Client: The target is a bacterial host attachment protein: MKRKVGLWIDHRKALIVSITEGLEEIKSIPSDVEKRVRFSGEAQKNLEEDIRERRFMNQLNIYYNKVISLIQDAETIFIVGPGEAKIELKKHLEKKKQIGQVIEIGTADKMTENQFAAKVREYFSK

The starting binder is a nanobody: EVQLVESGGGVVQPGRSLRLSCAASGFPIRKRSMHWVRQAPGKGLEWIGQIELLAFTNYNPSLKSLVTISRDDSTNTLYLQMNSLRAEDTAIYYCARESSSATDSRDISGLDYWGKGTLVTVSS

Modelled complex:
Amino acid sequence: MKRKVGLWIDHRKALIVSITEGLEEIKSIPSDVEKRVRFSGEAQKNLEEDIRERRFMNQLNIYYNKVISLIQDAETIFIVGPGEAKIELKKHLEKKKQIGQVIEIGTADKMTENQFAAKVREYFSK
Amino acid sequence: EVQLVESGGGVVQPGRSLRLSCAASGFPIRKRSMHWVRQAPGKGLEWIGQIELLAFTNYNPSLKSLVTISRDDSTNTLYLQMNSLRAEDTAIYYCARESSSATDSRDISGLDYWGKGTLVTVSS
Repeated sequence: MKRKVGLWIDHRKALIVSITEGLEEIKSIPSDVEKRVRFSGEAQKNLEEDIRERRFMNQLNIYYNKVISLIQDAETIFIVGPGEAKIELKKHLEKKKQIGQVIEIGTADKMTENQFAAKVREYFSK
Repeated sequence: EVQLVESGGGVVQPGRSLRLSCAASGFPIRKRSMHWVRQAPGKGLEWIGQIELLAFTNYNPSLKSLVTISRDDSTNTLYLQMNSLRAEDTAIYYCARESSSATDSRDISGLDYWGKGTLVTVSS
């Protein structure tokens, strides 16, 4: 089965558009990750900052694993997004990369689900 | 071997339009985000815009009304259309490929391969 996936991702949500032999599936996966809070002031609460950072990273790992479970069997995966999430997810995905799997990555601004789906559909139909 | 070769530069009169080309080899341009950057004499690098992996375009807001980026996947060529050129548009124009580690599209430190550039001189 030759499944192709376009993934738009940031720390708030993932938009997954899958195409298998002309059949299109679209999924939106919200992140449950709490907004990251950074403390200022070097003398105050370094331990609390470390605990919050570990919690944030654990939540991101759960989110990434959820997304990866939906895309890891695809032949081709195009990953786009405006920030660090696409790079972080790609690192996790590369650890499980299948032989012959194509994984491409690039920058992209925020877009609507419909805009992304239309573009992925157009891209893979050619 | 990745190569980017710009062409189409030269001397043009103010008010005219010009289309620059960037011939890419060693990779399919449809699989990478591609960028245009310019450098005016004595100035730093100025990001012009990009065509994203899935073909959306983003532009420097100060140039948005003056430029259009497109690509032709069948000829592996990137284009920059520039309109209503003025003397301050005199610059060396570069095409560049986005690194797979880039995070911010407007940060030129995320561009891994650059062409040699093509000079555009806007002069009477």

How does it sit on the target?

Consultant: The structures are computed, and every effect on binding is a call based on a model's assessment of the interface, with nothing measured. Numbering runs sequentially along each chain, without an antibody scheme.

The binder's CDR2 supplies a hydrophobic patch. L53 rests against target F78, V80, E104 and I105, L54 against target F116, K119 and Y123, and F56 against target M111, Q115 and K119. Binder Q50 and E98 hydrogen bond to target T107, and binder E52 to the backbone of target D109. In CDR3, A102 and T103 make backbone hydrogen bonds to target K86, while R106 forms a salt bridge with target D109. Each mutant is compared with the template, meaning the best design so far.

Client: What does N58->Y in CDR2 do?

Consultant: Predicted binding is reduced. N58 only grazes target D109, and with tyrosine the model cannot place the binder reliably. The ring may be hard to accommodate, though so faint a contact explains little.

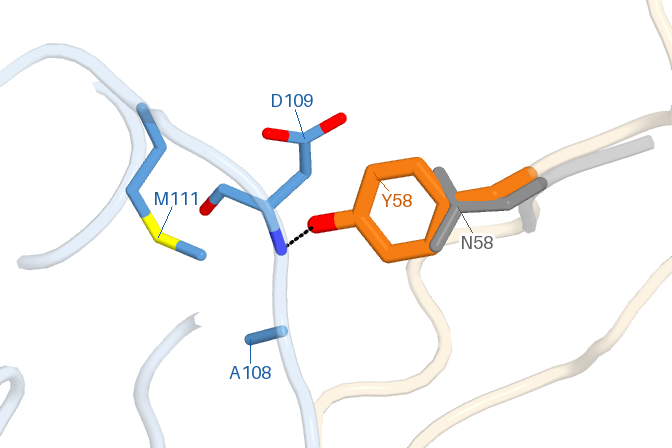
N58->Y near target A108, D109 and M111, with the old side chain gray, the new one orange and target residues blue. Here and below, any dashes link polar atoms that lie close in one sampled model; the discussion ignores those that don't recur across predictions.

Client: And L54->W, in the same loop?

Consultant: It ranks far lower. Leucine fits against F116, K119 and Y123 on a target helix, whereas the mutant has no dependable placement. Tryptophan is probably too large for that space.

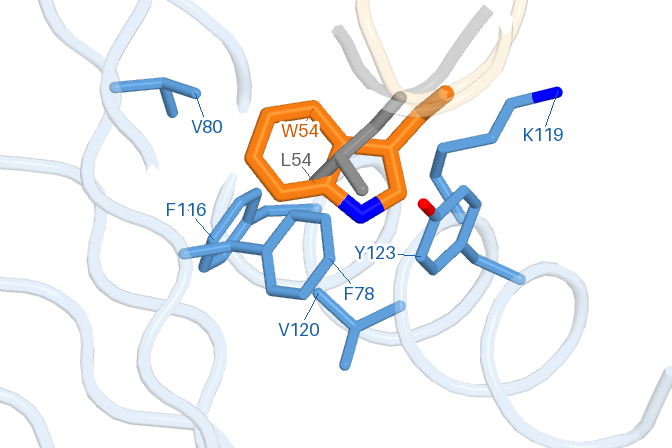
L54->W laid onto the earlier design's pose, with target F78, V80, F116, K119 and Y123.

Client: What about S33->G/S105->K, in CDR1 and CDR3?

Consultant: Predicted binding is improved, and this becomes the template. S33 brushes target T107, while glycine makes no steady contact. S105 skims target T107 and D109, while lysine forms a salt bridge with D109.

Elsewhere, binder R30 gains a hydrogen bond to the backbone of target Y123, L53 trades target E104 for Y123, L54 adds a backbone hydrogen bond to target K119, and F56 loses target Q115. The new charge pair is a plausible cause, but neither replacement is tested alone.

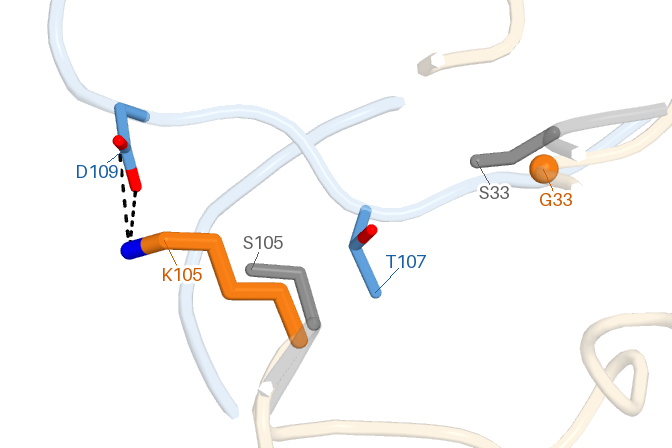
S33->G/S105->K with target T107 and D109.

Client: How does S100->Q in CDR3 fare?

Consultant: Predicted binding is essentially unchanged, so the template stays. Serine lightly touches target I87, K90 and I105. The longer glutamine settles against I105, apparently with little net benefit.

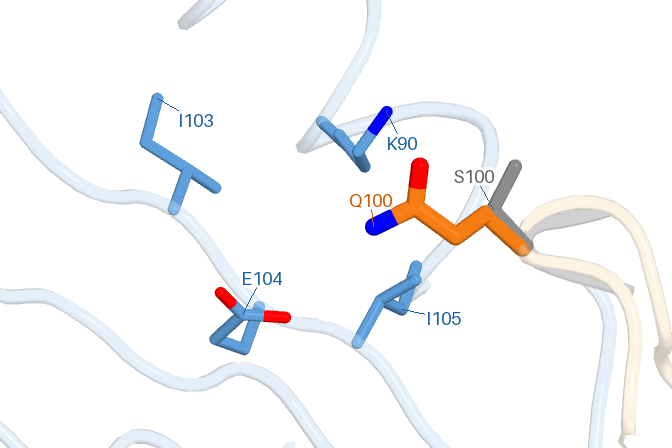
S100->Q with target K90, I103, E104 and I105.

Client: And S100->P/A102->S, both in CDR3?

Consultant: The mutant ranks lower. Proline still grazes target I87 and I105, S102 keeps the backbone hydrogen bond to target K86, and binder K31 gains a salt bridge with target E104. These contacts do not explain the decline.

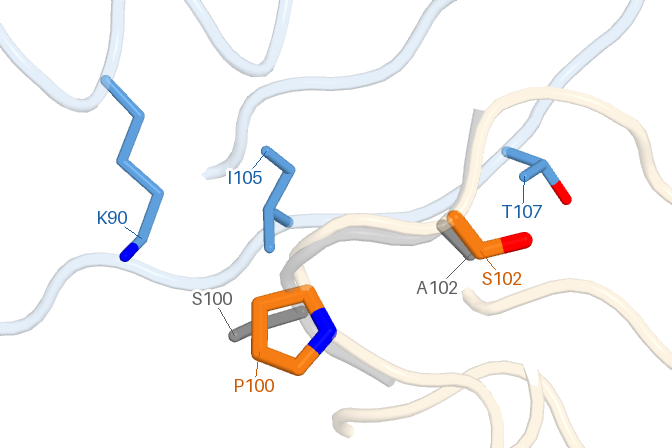
S100->P/A102->S with target K90, I105 and T107.

Client: What happens with E52->D/L54->F in CDR2?

Consultant: The modelled interface deteriorates sharply. In the template, E52 lies against target A108 and bonds to the D109 backbone, while L54 nestles among target F78, V80, M111, F116, K119 and Y123. The mutant's position is uncertain. Aspartate may fall short or phenylalanine may crowd the pocket, but their effects cannot be separated.

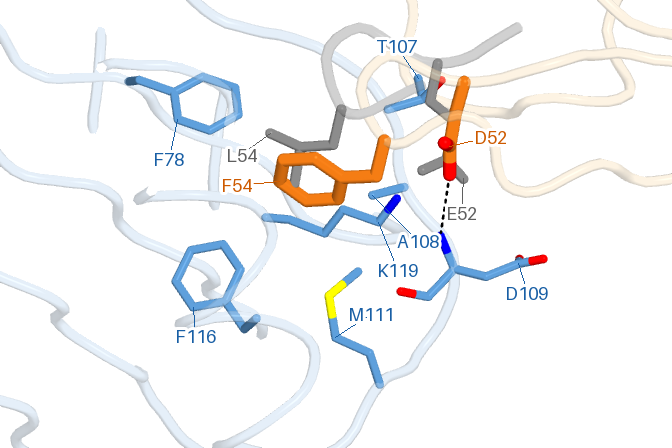
E52->D/L54->F with target F78, A108, D109, M111, F116 and K119.

Client: What does S101->Y do in CDR3?

Consultant: It ranks about level and is not carried forward. Serine and tyrosine both just brush target I87, suggesting that this position sits at the rim with room to spare.

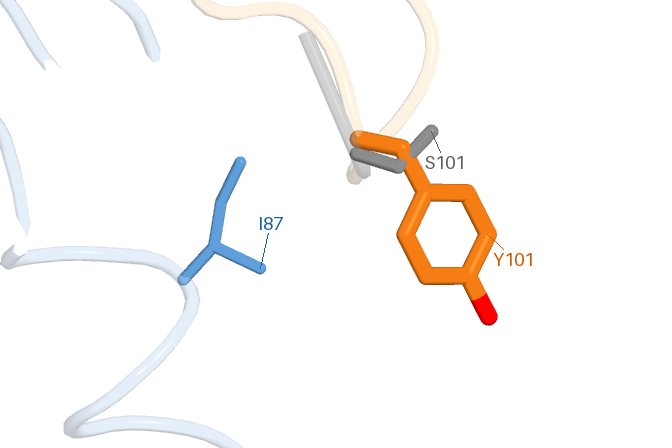
S101->Y beside target I87.

Client: And A102->S by itself?

Consultant: Predicted binding is greatly reduced. Alanine makes a backbone hydrogen bond to target K86, and with serine the model finds no convincing arrangement. A hydroxyl might disturb the loop, yet the same serine keeps that bond and costs less alongside S100->P. Its effect seems to depend on the surrounding loop.

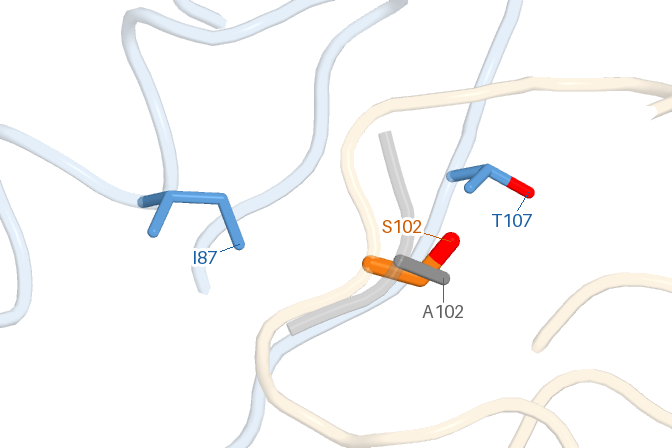
A102->S laid onto the earlier design's pose, with target I87 and T107.

Client: How about E52->M in CDR2?

Consultant: This is predicted to impair binding severely. E52 bonds to the backbone of target D109, although it sits near that residue's like charge. Methionine removes the repulsion, but the binder is no longer placed with confidence. The exposed target backbone probably needs a polar partner.

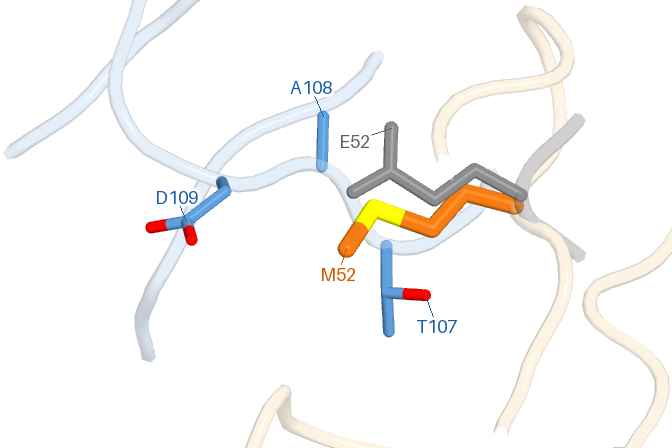
E52->M with target T107, A108 and D109.

Client: What about E52->R/T103->I, spanning CDR2 and CDR3?

Consultant: That ranks far lower. In the template, E52 meets target A108 and D109, while T103 lies against target G83, E84 and I87 and makes a backbone bond to K86. No reliable complex emerges for the mutant. Arginine could complement D109 but may be too long, and isoleucine adds bulk at the start of a target helix. Either could be responsible.

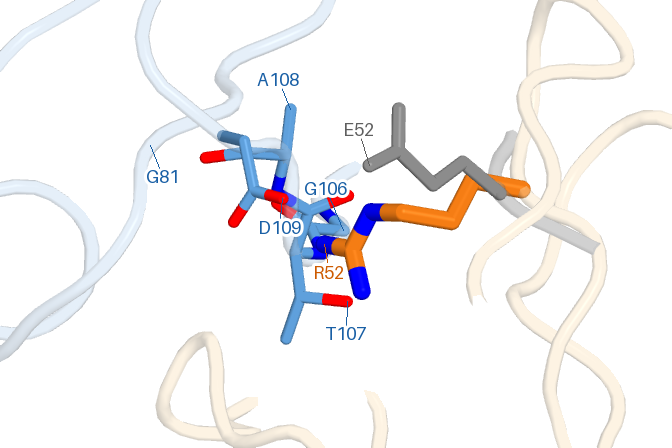
E52->R laid onto the earlier design's pose, with target G81, G106, T107, A108 and D109.

Client: And N58->K in CDR2?

Consultant: Predicted binding is strongly reduced. Asparagine hardly reaches target D109, and although lysine might seem a natural partner for that acid, the mutant's placement is unresolved. Tyrosine also fares poorly here, so a compact residue may matter for reasons the contacts do not reveal.

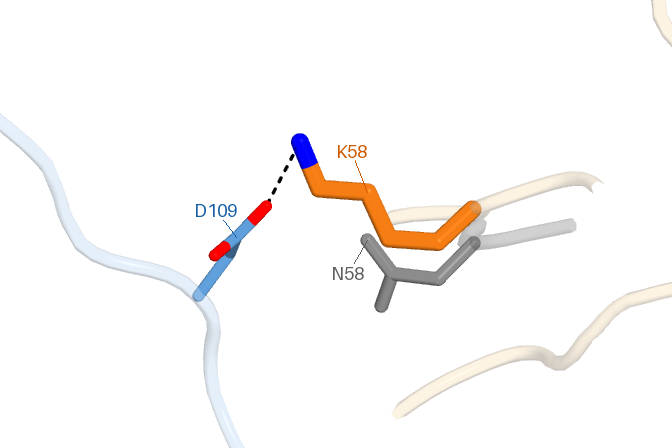
N58->K beside target D109.

Client: What does L53->W do in that loop?

Consultant: The modelled interface deteriorates badly. L53 sits against target F78 and Y123, and tryptophan leaves the docking uncertain. Its broad, rigid ring probably cannot fit where leucine does.

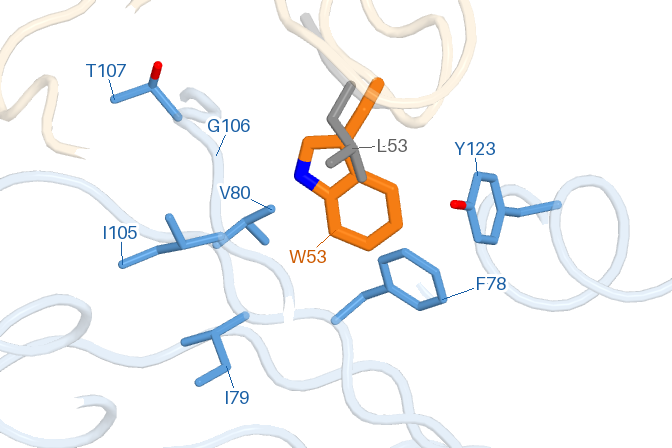
L53->W with target F78, V80, I105 and Y123.

Client: How does L54->Y/E98->D, in CDR2 and CDR3, compare?

Consultant: It ranks far lower, with no trustworthy pose. L54 fills the largely hydrophobic pocket around target F78 and F116, and E98 bonds to both the backbone and side chain of target T107. Tyrosine may overfill the pocket, aspartate may lack the reach, or both.

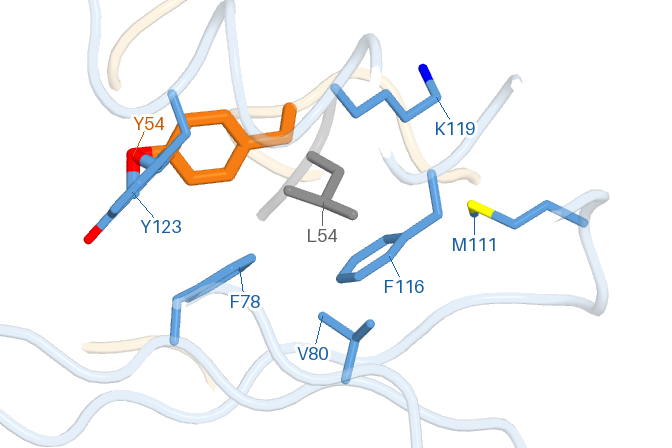
L54->Y with target F78, V80, M111, F116, K119 and Y123.

Client: And L54->W/F56->D, within CDR2?

Consultant: Predicted binding is again greatly reduced. The template has L54 in its pocket and F56 against target M111 and K119, while the mutant has no settled position. Tryptophan alone is already damaging in the starting design, so this says little about aspartate.

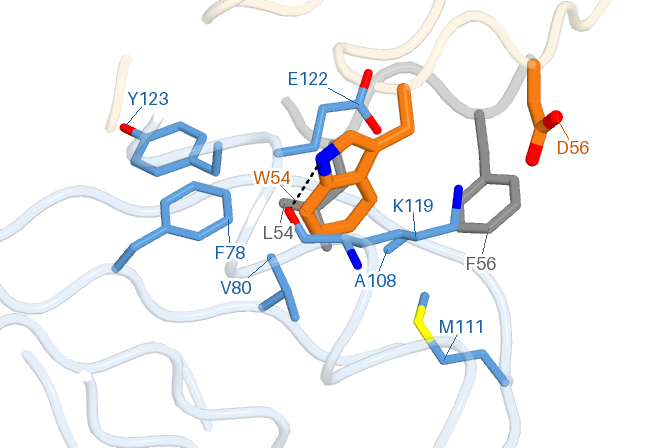
L54->W/F56->D with target F78, V80, M111, K119, E122 and Y123.

Client: What about L53->V?

Consultant: It is predicted to impair binding heavily. Leucine reaches target F78 and Y123, but with valine the model cannot settle on a complex. Valine is shorter and branches nearer the backbone. Taken with the tryptophan result, this suggests that size and shape matter as well as hydrophobicity.

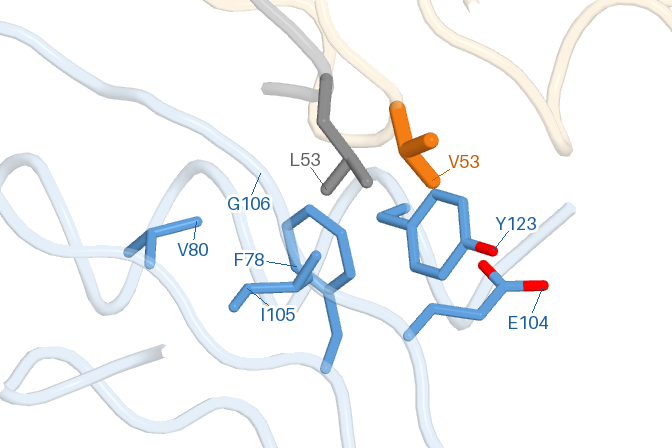
L53->V with target F78, V80, E104, I105 and Y123.

Client: What happens with F56->I in CDR2?

Consultant: The modelled interface improves, making this the template, with G33 and K105 retained. Phenylalanine touches target M111 and K119, while isoleucine keeps only K119. Binder E52 loses its bond to the target D109 backbone, and L54 its backbone bond to target K119. A smaller hydrophobic group may sit more easily here, but the contacts do not account for the gain.

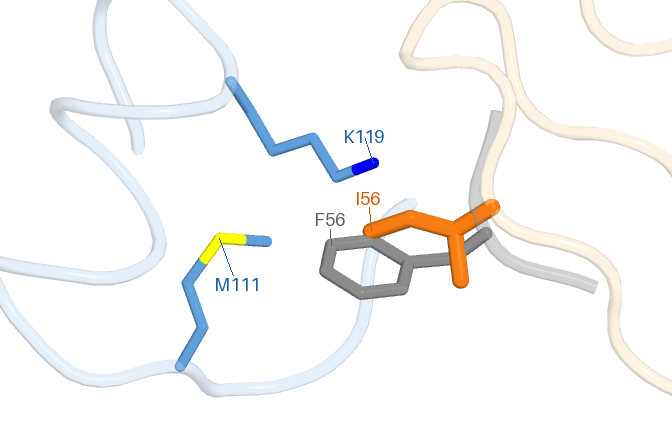
F56->I with target M111 and K119.

Client: And E52->N?

Consultant: It ranks higher and is carried forward. Glutamate in this template only leans on target A108, whereas asparagine hydrogen bonds to the backbone of target T107. Binder L53 picks up target I105, T103's backbone bond to target K86 returns, and K105 rests against target D109, though L54 loses target Y123.

A short, neutral amide can donate a hydrogen bond without putting negative charge near D109. That may be its advantage, since aspartate, methionine and arginine each lack part of that combination.

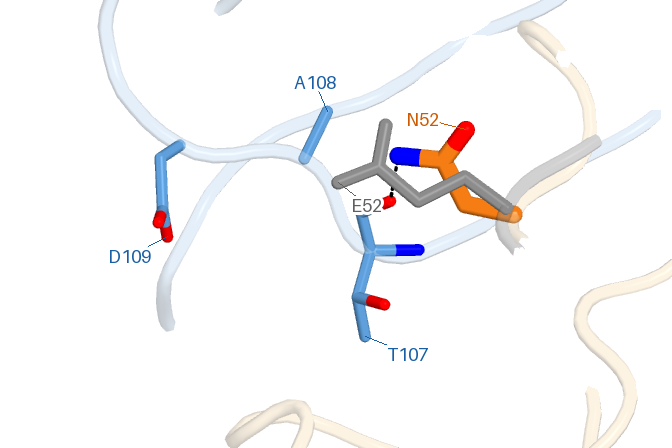
E52->N with target T107, A108 and D109.

Client: What does E98->N do in CDR3?

Consultant: Predicted binding is sharply reduced, so the template stays. E98 lies against target T107 and bonds to its backbone and hydroxyl, while the asparagine mutant cannot be placed reliably. Glutamate's reach, and perhaps its charge, seems necessary, consistent with the earlier mutant containing E98->D.

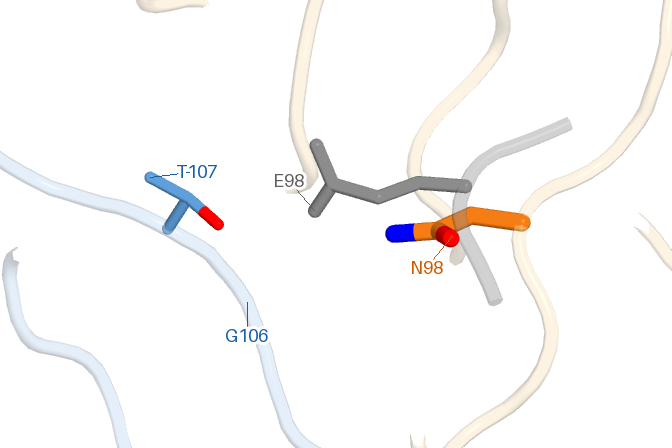
E98->N with target G106 and T107.

Client: Which design ranks highest overall?

Consultant: The one carrying S33->G/E52->N/F56->I/S105->K. It ranks far higher than the start, and its interface is predicted with confidence. Its sequence is: EVQLVESGGGVVQPGRSLRLSCAASGFPIRKRGMHWVRQAPGKGLEWIGQINLLAITNYNPSLKSLVTISRDDSTNTLYLQMNSLRAEDTAIYYCARESSSATDKRDISGLDYWGKGTLVTVSS

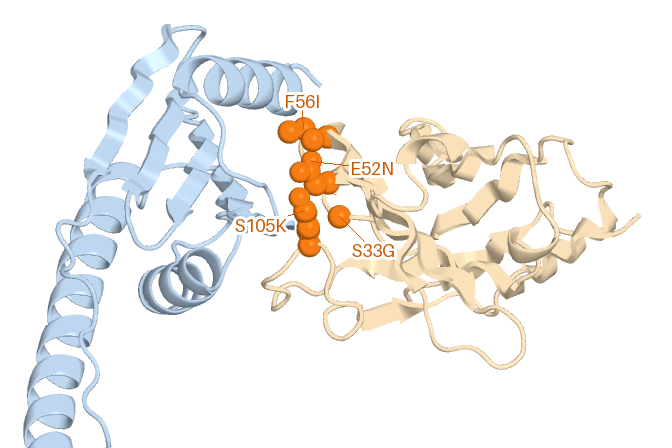
The whole final complex, with the target pale blue, the binder pale orange and side chains that differ from the start as orange spheres.

Client: What does this target want from a binder?

Consultant: The predictions favor a closely fitted aliphatic patch in CDR2. Binder L53 covers target F78, V80, I105 and Y123, L54 sits among target F78, M111, F116 and K119, and I56 leans on target K119.

Beside that patch, they favor polar partners for target T107: glutamine at binder position 50, which is never varied, a short neutral amide at 52 and a full-length glutamate at 98. Lysine at binder 105 pairs with target D109, though its benefit is seen only together with glycine at 33. Binder A102 and T103 hold target K86 through backbone hydrogen bonds, while in CDR1, R30 meets target Y123 and K126, and K31 meets target E104.

Binder positions 100 and 101 accept glutamine and tyrosine, respectively, without gain. The predictions argue against aromatics at 54, most directly tryptophan, and against tryptophan or valine at 53, methionine at 52, shorter side chains at 98, serine at 102, and tyrosine or lysine at 58.